The chemical problem at this site is how to cover a largely nonpolar helical surface, where alanines lie beside leucine, isoleucine and tryptophan, while accommodating the charged groups along its edge. The target is a DUF4214 domain-containing protein from Cellulomonas cellasea, possibly a single domain of it, and the binder is a 63-residue helical miniprotein. All structures and outcomes here are computed, so verdicts on binding describe modelled interfaces that no experiment has tested.

Target sequence: MIRESYERYLDREVDPGGLETWLAATGAGLQLLDLDAILVSSAEFRAGSDDRAWVTDVYEAVLERVPDAAEVDYWEGVLARGTGHADVARYFLHSPEHLTAVVEGLYVELLRRPADPSGRAHWVAALQAGMRLEALVAALVSSEEYRASSAS

Starting binder: SKSLEEIIEELKYKIIVAKKAIEIFKKNMGGTDQGKTMIRFLKENLANLKEELKIAKEMLAAQ

Computed backbone of the complex, before any changes:
């Protein structure tokens, strides 16, 4: 998952020292969603962008859509009032819109079907309450449905 | 299934690990903006673990 975050947000492999550091941080309780927030708020991701360009980049990278002008104005204003880039990024990574996409992606990848509405709502709520992504993956791969599909 | 006692011991262990990791990261990465952010997020997680431990101990005492 750490390697996937680097490829997705920084378009490169994580270095061995960086990987060791992130493994220690996640082992100490850092959520993978918060690792992603640190990556998209990093100087490397920002690449000298102003706040409007950065907000647009975060919408596209995290939510996979182009923001409208009102959305960019809102977040530019939040930044101008003193909220840090890492905290804005954290809101995006923990947003229901992003978490819904994460749950749908895991269902398709692991169970080869879309999430049912109740399953989707359950896992989005659990992630918002602080469930770790690793625990969600473990729950899905430990399910009877997953084991039955992988045995055939 | 985990007992409430097992949950409490796991929380105590996680708190010890988080405290030690935060001290190590302060020494090694505390001078960079990214490191400061990581340390801040880890401190928030530590505070949440302490609250969970408090609640779990109260639940055990109520049994």
């Amino acid at each position: 998952m750490i390697r996937e975050s680097y490829e997705r947000y920084l378009d490169r492999e994580v270095d061995p020292g960086g990987l060791e550091t992130w493994l220690a941080a996640t082992g100490a309780g850092l959520q993978l969603l918060d690792l992603d927030a640190i990556l998209v708020s990093s100087a490397e991701f920002r690449a000298g962008s102003d706040d409007r360009a950065w907000v647009t980049d975060v919408y596209e990278a995290v939510l996979e859509r182009v923001p409208d002008a009102a959305e960019v104005d809102y977040w530019e204003g939040v930044l101008a009032r003193g909220t840090g880039h890492a905290d804005v990024a954290r809101y995006f990574l923990h947003s229901p819109e992003h978490l819904t996409a994460v749950v749908e992606g895991l269902y398709v990848e692991l169970l080869r079907r879309p999430a049912d509405p109740s399953g989707r709502a359950h896992w989005v709520a659990a992630l918002q309450a602080g469930m770790r992504l690793e625990a969600l993956v473990a729950a899905l791969v430990s399910s009877e449905e997953y084991r039955a599909s992988s045995a055939s | 299934s985990k007992s409430l006692e097992e949950i409490i011991e796991e929380l105590k262990y996680k708190i010890i690990v988080a405290k030690k990791a935060i001290e190590i990261f302060k020494k090694n990465m505390g001078g960079t903006d990214q490191g400061k952010t990581m340390i801040r997020f880890l401190k928030e997680n530590l505070a949440n673990l302490k609250e969970e431990l408090k609640i779990a101990k109260e639940m055990l005492a109520a049994q």

At the start, the binder's first helix lies along the target's Thr21, Ala24, Ala25 and Ala28. Its second helix covers the target's Trp22, Leu30 and Ile38 and forms salt bridges with Asp87 and Arg90. Each trial is compared with the working design, the best so far, and every replacement is in the binder.

Trial 1 puts tyrosine in place of Val17, aspartate in place of Phe25 and lysine in place of Leu42, and is predicted to be severely damaging. The original side chains pack against the target's Ala24, Ala25, Ala28 and Leu30, whereas the variant has no reliable pose. Burying charges on this nonpolar patch is probably costly, though no single replacement can be blamed.

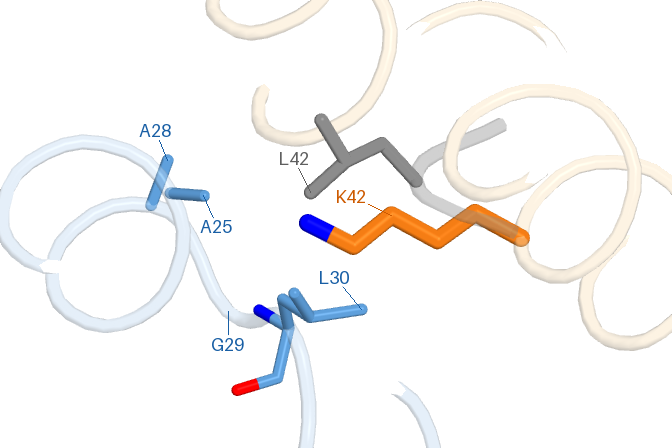
Lysine in place of Leu42 near the target's Ala25, Ala28 and Leu30, with the old side chain gray, the new one orange and target residues blue. Throughout, dashed lines are the polar contacts of just the one model drawn; a bond that most other predictions lack is treated as absent in the text.

Methionine in place of Gln34, in trial 2, is predicted to be advantageous. On the second helix, glutamine packs only against the target's Ile38, while methionine also reaches Leu39 and Ser42. The binder's Asp33 gains a hydrogen bond to the backbone of the target's Ala43. A flexible, nonpolar side chain seems to suit this greasy spot better than an amide, and Met34 enters the working design.

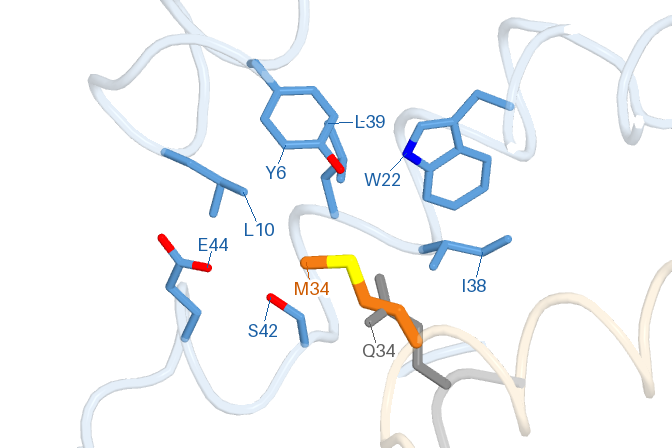
Methionine in place of Gln34, with the target's Trp22, Ile38, Leu39 and Ser42.

Trial 3 combines isoleucine in place of Ala21, phenylalanine in place of Asp33 and lysine in place of Glu44, a set predicted to be severely damaging. No dependable pose emerges. Plausible causes are crowding near the target's Ala28, loss of the hydrogen bond to its Ala43, and a positive charge where glutamate paired with its Arg90, but the trial cannot separate them.

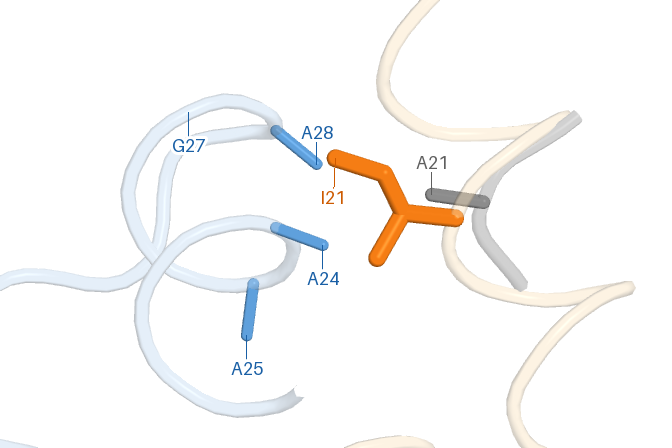
Isoleucine in place of Ala21, overlaid on the earlier pose beside the target's Ala24, Ala25 and Ala28.

In trial 4, leucine in place of Ala21 is predicted to be damaging. Alanine, on the first helix, only grazes the target's Ala28. Leucine packs against it, and the binder's Asn45 gains a hydrogen bond to that residue's backbone. These gains do not explain the result, though a larger side chain may hinder the helices' close approach.

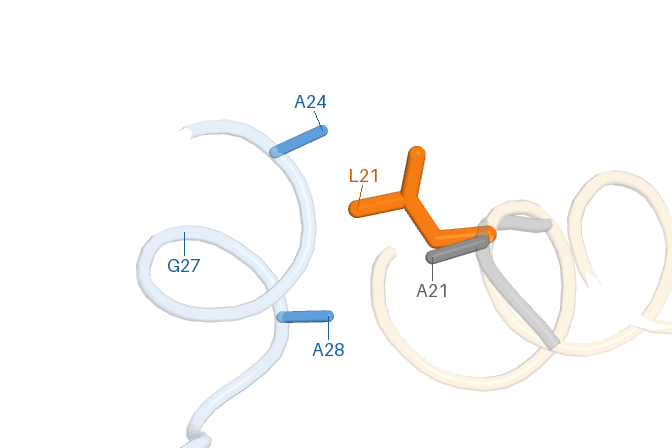
Leucine in place of Ala21, with the target's Ala24, Gly27 and Ala28.

The prediction for trial 5, tryptophan in place of Met38, is severely damaging. Methionine rests on the target's Thr21, Trp22 and Ala25, and with tryptophan the binder cannot be placed with confidence. The rigid indole is probably too large for this space.

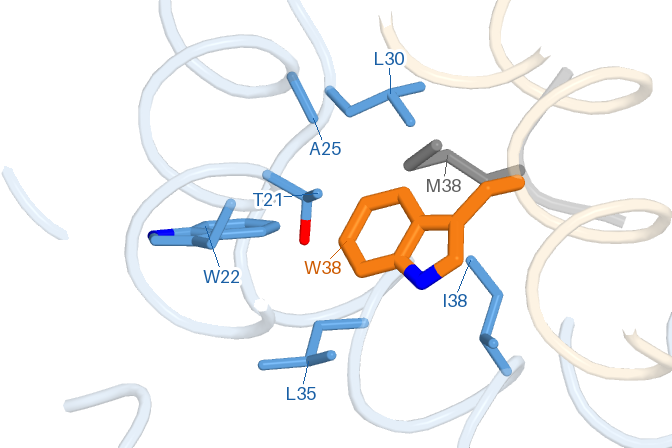
Tryptophan in place of Met38, with the target's Thr21, Trp22, Ala25 and Ile38.

Trial 6 brings leucine in place of Thr37, glycine in place of Met38 and histidine in place of Asn45, together predicted to be advantageous. Leucine keeps threonine's contact with the target's Ile38 and adds Ala86. Glycine gives up methionine's packing and just brushes the target's Ile38. Where asparagine made only glancing contact, histidine hydrogen bonds to the backbone of the target's Ala28 and packs on Gly29.

The surroundings adjust too. The binder's Ile24 settles on the target's Thr21 and Ala24, its Phe25 trades Ala24 for Trp22, and its Leu42 leaves Ala28 and Leu30. Removing bulk may let the helices sit differently, but the credit belongs to the set, and all three replacements are carried forward.

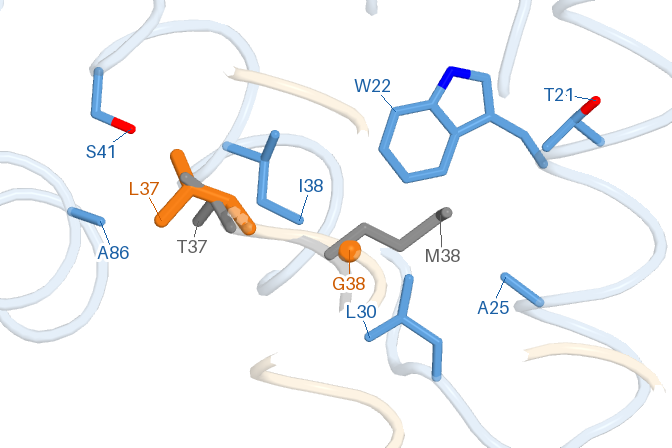
Glycine in place of Met38 and leucine in place of Thr37, with the target's Trp22, Ile38 and Ala86.

Alanine in place of Gly38, tyrosine in place of Leu42 and aspartate in place of Glu44 make up trial 7, which is predicted to be severely damaging. The pose shifts. Alanine, like glycine, hardly meets the target's Ile38. Tyrosine lies against the target's Leu30 and hydrogen bonds to Asp34, where leucine rested on Ala25. The shorter aspartate loses the salt bridge to the target's Arg90. Either that loss or the displacement could outweigh the new hydrogen bond.

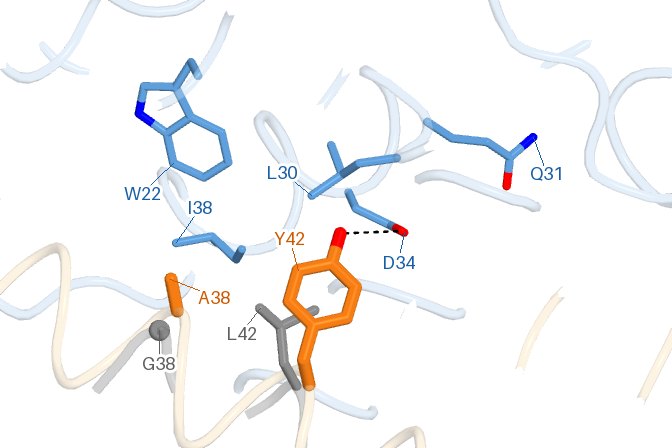
Tyrosine in place of Leu42 and alanine in place of Gly38, with the old binder overlaid on the new pose near the target's Leu30, Asp34 and Ile38.

Trial 8, glutamate in place of Phe41, is predicted to be severely damaging. The ring, midway along the second helix, spans the target's Leu30, Asp34, Ile38 and Arg90. Glutamate keeps Leu30 and forms a salt bridge with Arg90, but abandons Ile38 and brings its charge close to Asp34. The ion pair apparently cannot repay the repulsion and lost packing.

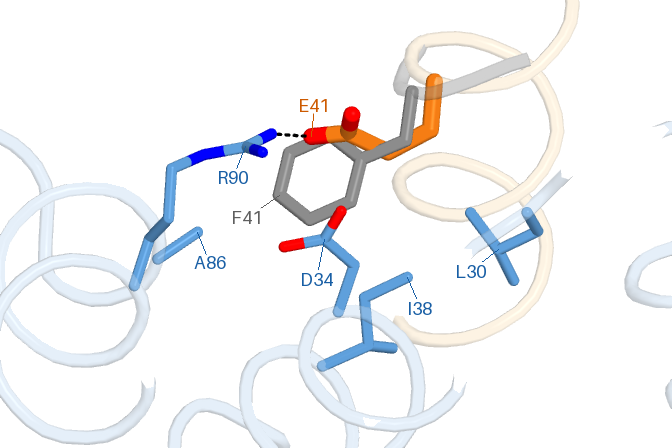
Glutamate in place of Phe41, with the target's Leu30, Asp34, Ile38 and Arg90.

With asparagine in place of Asp33, trial 9 is predicted to be damaging. The hydrogen bond to the backbone of the target's Ala43 survives, and asparagine also packs there. However, the binder's Met34 loses the target's Ile38 and Ser42, and its Met29 loses Trp22. The charged aspartate may be better at holding this end of the helix in position.

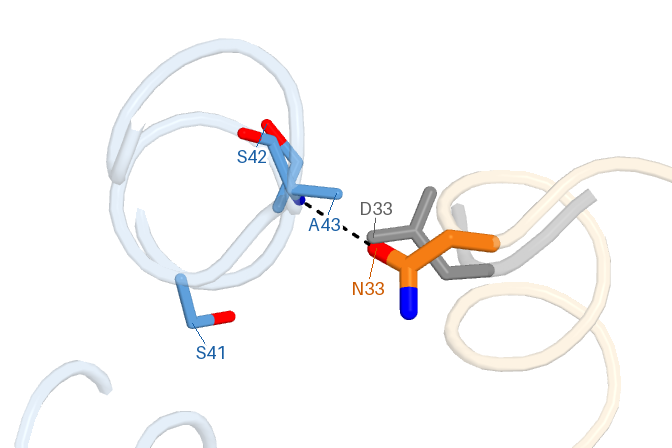
Asparagine in place of Asp33, with the target's Ser41, Ser42 and Ala43.

In trial 10, leucine in place of Phe41 is predicted to be damaging. It reaches the same target residues as the ring, although the binder's Met34 loses the target's Trp22 and its Asn28 shifts from packing on Thr21 to bonding with Glu20. A smaller aliphatic group probably covers this site less fully than a flat ring.

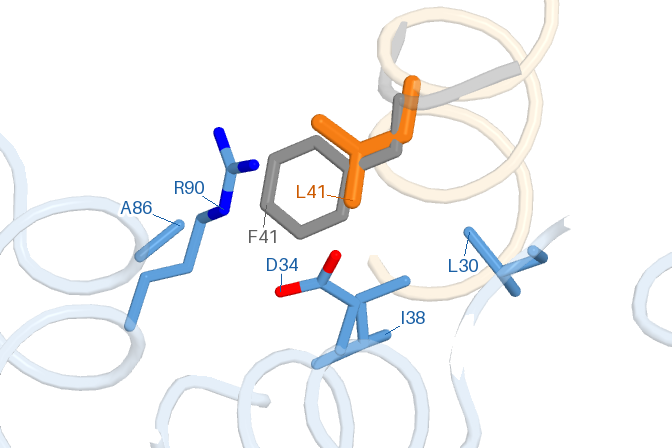
Leucine in place of Phe41, with the target's Leu30, Asp34, Ile38 and Arg90.

Phenylalanine in place of Ile24, in trial 11, is predicted to be tolerated, with no clear change. It keeps isoleucine's packing on the target's Thr21 and Ala24 and adds Glu20, while the binder's Asn28 loses its hydrogen bond to Thr21. This first-helix position seems to have room to spare, and the working design keeps isoleucine.

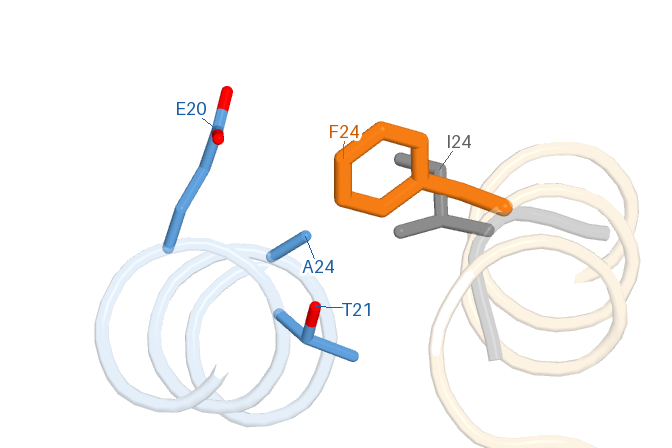
Phenylalanine in place of Ile24, with the target's Glu20, Thr21 and Ala24.

Trial 12 has asparagine in place of Met34 and is predicted to be severely damaging. Methionine at this stage touches the target's Trp22, Ile38, Leu39 and Ser42, of which asparagine retains only Ile38. The hydrogen bond from the binder's Asp33 also disappears. As with glutamine, an amide seems a poor match for this nonpolar hollow.

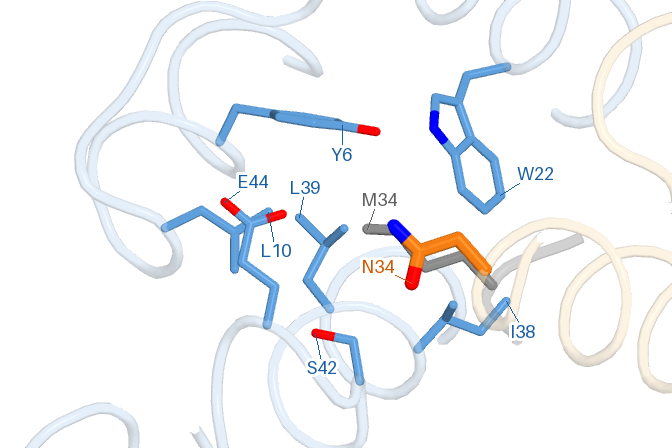
Asparagine in place of Met34, with the target's Trp22, Ile38, Leu39 and Ser42.

For trial 13, isoleucine in place of Phe41, the predicted effect is severely damaging. Isoleucine keeps the target's Asp34, Ile38 and Arg90 but misses Leu30, which the binder's Leu42 picks up. Since leucine also falls short here, the site appears to need the ring's reach and shape as well as its hydrophobicity.

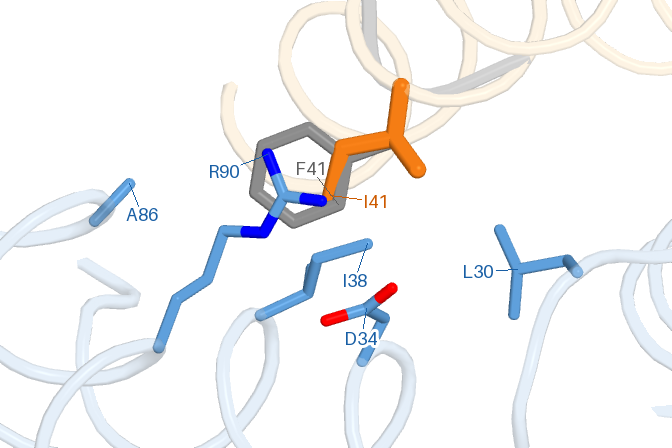
Isoleucine in place of Phe41, with the target's Leu30, Asp34, Ile38 and Arg90.

Tyrosine in place of Leu42, alone in trial 14, is predicted to be severely damaging. Leucine sits against the target's Ala25, whereas the tyrosine variant finds no trustworthy pose, perhaps because the ring is too bulky. This replacement could account for trial 7 by itself, leaving the effects of the binder's Ala38 and Asp44 unresolved.

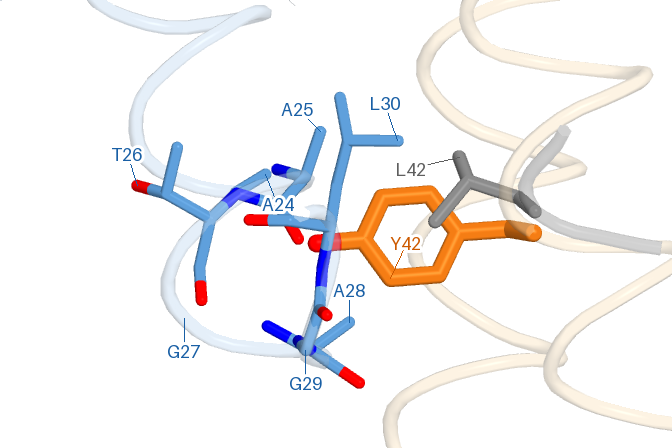
Tyrosine in place of Leu42, overlaid on the earlier pose near the target's Ala25, Ala28 and Leu30.

Trial 15 puts leucine in place of Ala21 in the current working design, where it is predicted to be severely damaging. Alanine skims the target's Ala24, Ala25 and Ala28. Leucine packs on Ala24 and Ala28, but the binder's Ile24 loses Thr21 and Ala24, and its Asn28 stops packing on Thr21. The larger side chain may be propping the first helix away.

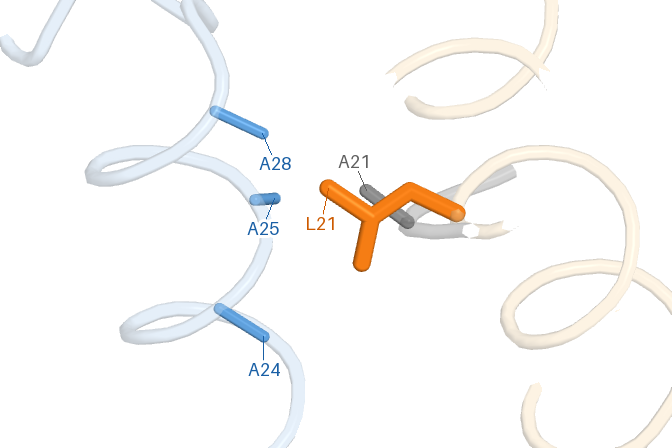
Leucine in place of Ala21, with the target's Ala24, Ala25 and Ala28.

In trial 16, lysine in place of Ala18 is predicted to be damaging. Alanine scarcely contacts the target's Ala28, while lysine reaches from the first helix to hydrogen bond with its backbone. The binder's His45 loses its own bond there and its packing on the target's Gly29, which suggests competition for the same spot.

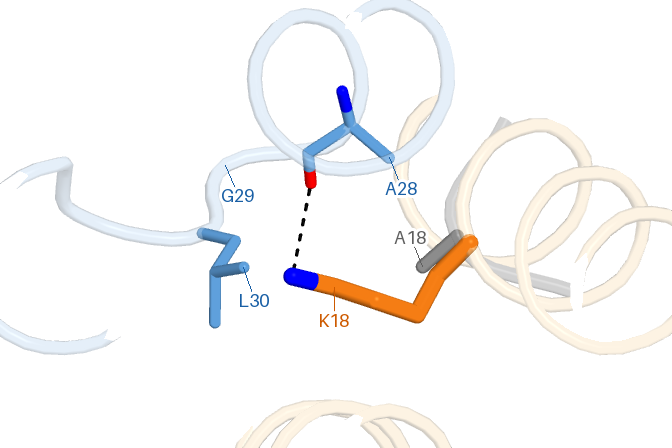
Lysine in place of Ala18, with the target's Ala28, Gly29 and Leu30.

Valine in place of Phe25, in trial 17, is predicted to be advantageous. The ring packs on the target's Thr21, Trp22 and Ala25, and valine keeps only Thr21. The binder's Leu42 regains the target's Leu30, while its Ile24 loses Thr21. The contacts do not readily explain the gain, although a compact nonpolar group may ease the fit. Val25 joins the working design.

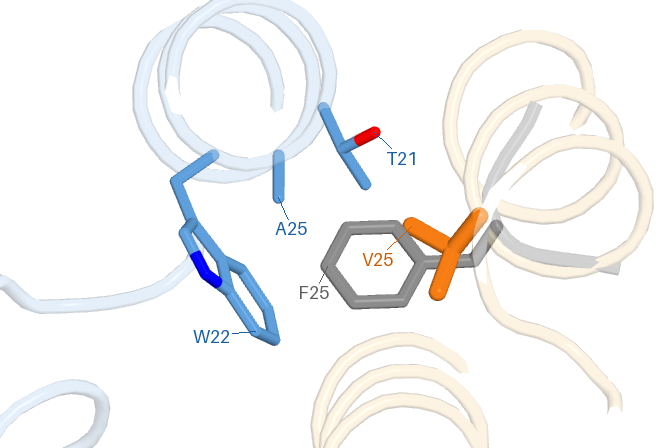
Valine in place of Phe25, with the target's Thr21, Trp22 and Ala25.

Trial 18 places leucine in place of Ala21 alongside the new valine, and is predicted to be severely damaging. Leucine turns alanine's light touch into packing on the target's Ala24, Gly27 and Ala28, and the binder's Val25 and Leu42 gain contacts too. Yet the binder's Val17 and His45 lose their hold on the target's Ala28. Across all the backgrounds tried, this position seems to need a small side chain.

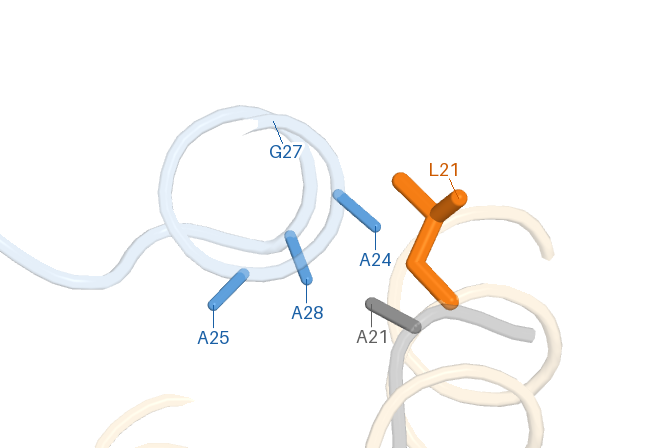
Leucine in place of Ala21, with the target's Ala24, Ala25, Gly27 and Ala28.

With threonine in place of Ile24, trial 19 is predicted to be tolerated, leaving the outlook about the same. Both side chains pack on the target's Ala24, consistent with a permissive position. Isoleucine stays.

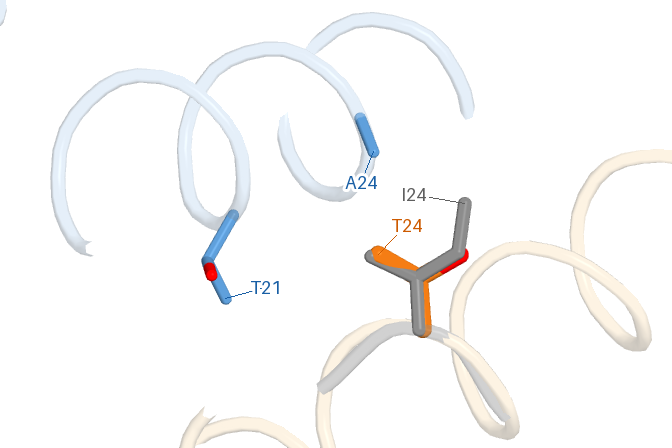
Threonine in place of Ile24, with the target's Thr21 and Ala24.

The best design overall is the working design from trial 17, which differs from the start at Val25, Met34, Leu37, Gly38 and His45. Its interface is modelled with confidence and is predicted to be far better than the starting one.

Final binder: SKSLEEIIEELKYKIIVAKKAIEIVKKNMGGTDMGKLGIRFLKEHLANLKEELKIAKEMLAAQ

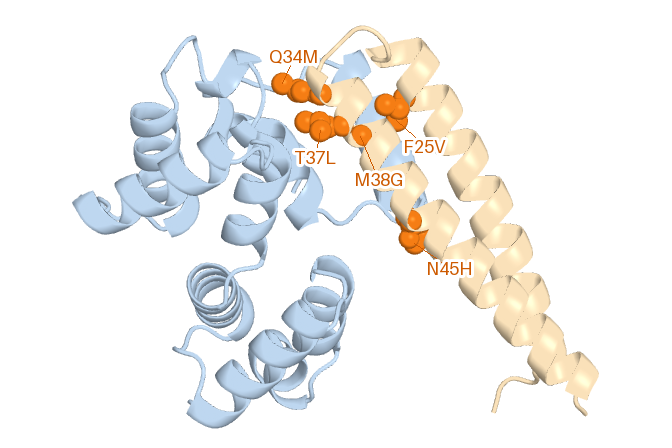
The whole final complex, with the target pale blue, the binder pale orange and side chains that differ from the start as orange spheres.

For this target, the predictions favor nonpolar anchors on the binder's second helix: a long, flexible methionine at 34 against the target's Ile38 and Leu39, a phenylalanine ring at 41 between the target's Leu30 and Arg90, and leucine at 42 on the target's Ala25 and Leu30. Leu37, Gly38 and His45 are favored as a set. On the first helix, the preference is for alanine at 18 and 21 and compact valine at 25, while position 24 accepts varied side chains.

At the edges, the favored binder bonds to the target's backbone through Asp33 and His45, and pairs Arg40 and Glu44 with the target's Asp87 and Arg90, though neither salt bridge is tested alone. The predictions argue against added bulk at binder positions 21, 38 and 42, amides at 34, a smaller or acidic side chain at 41, and any new contact that dislodges its neighbours.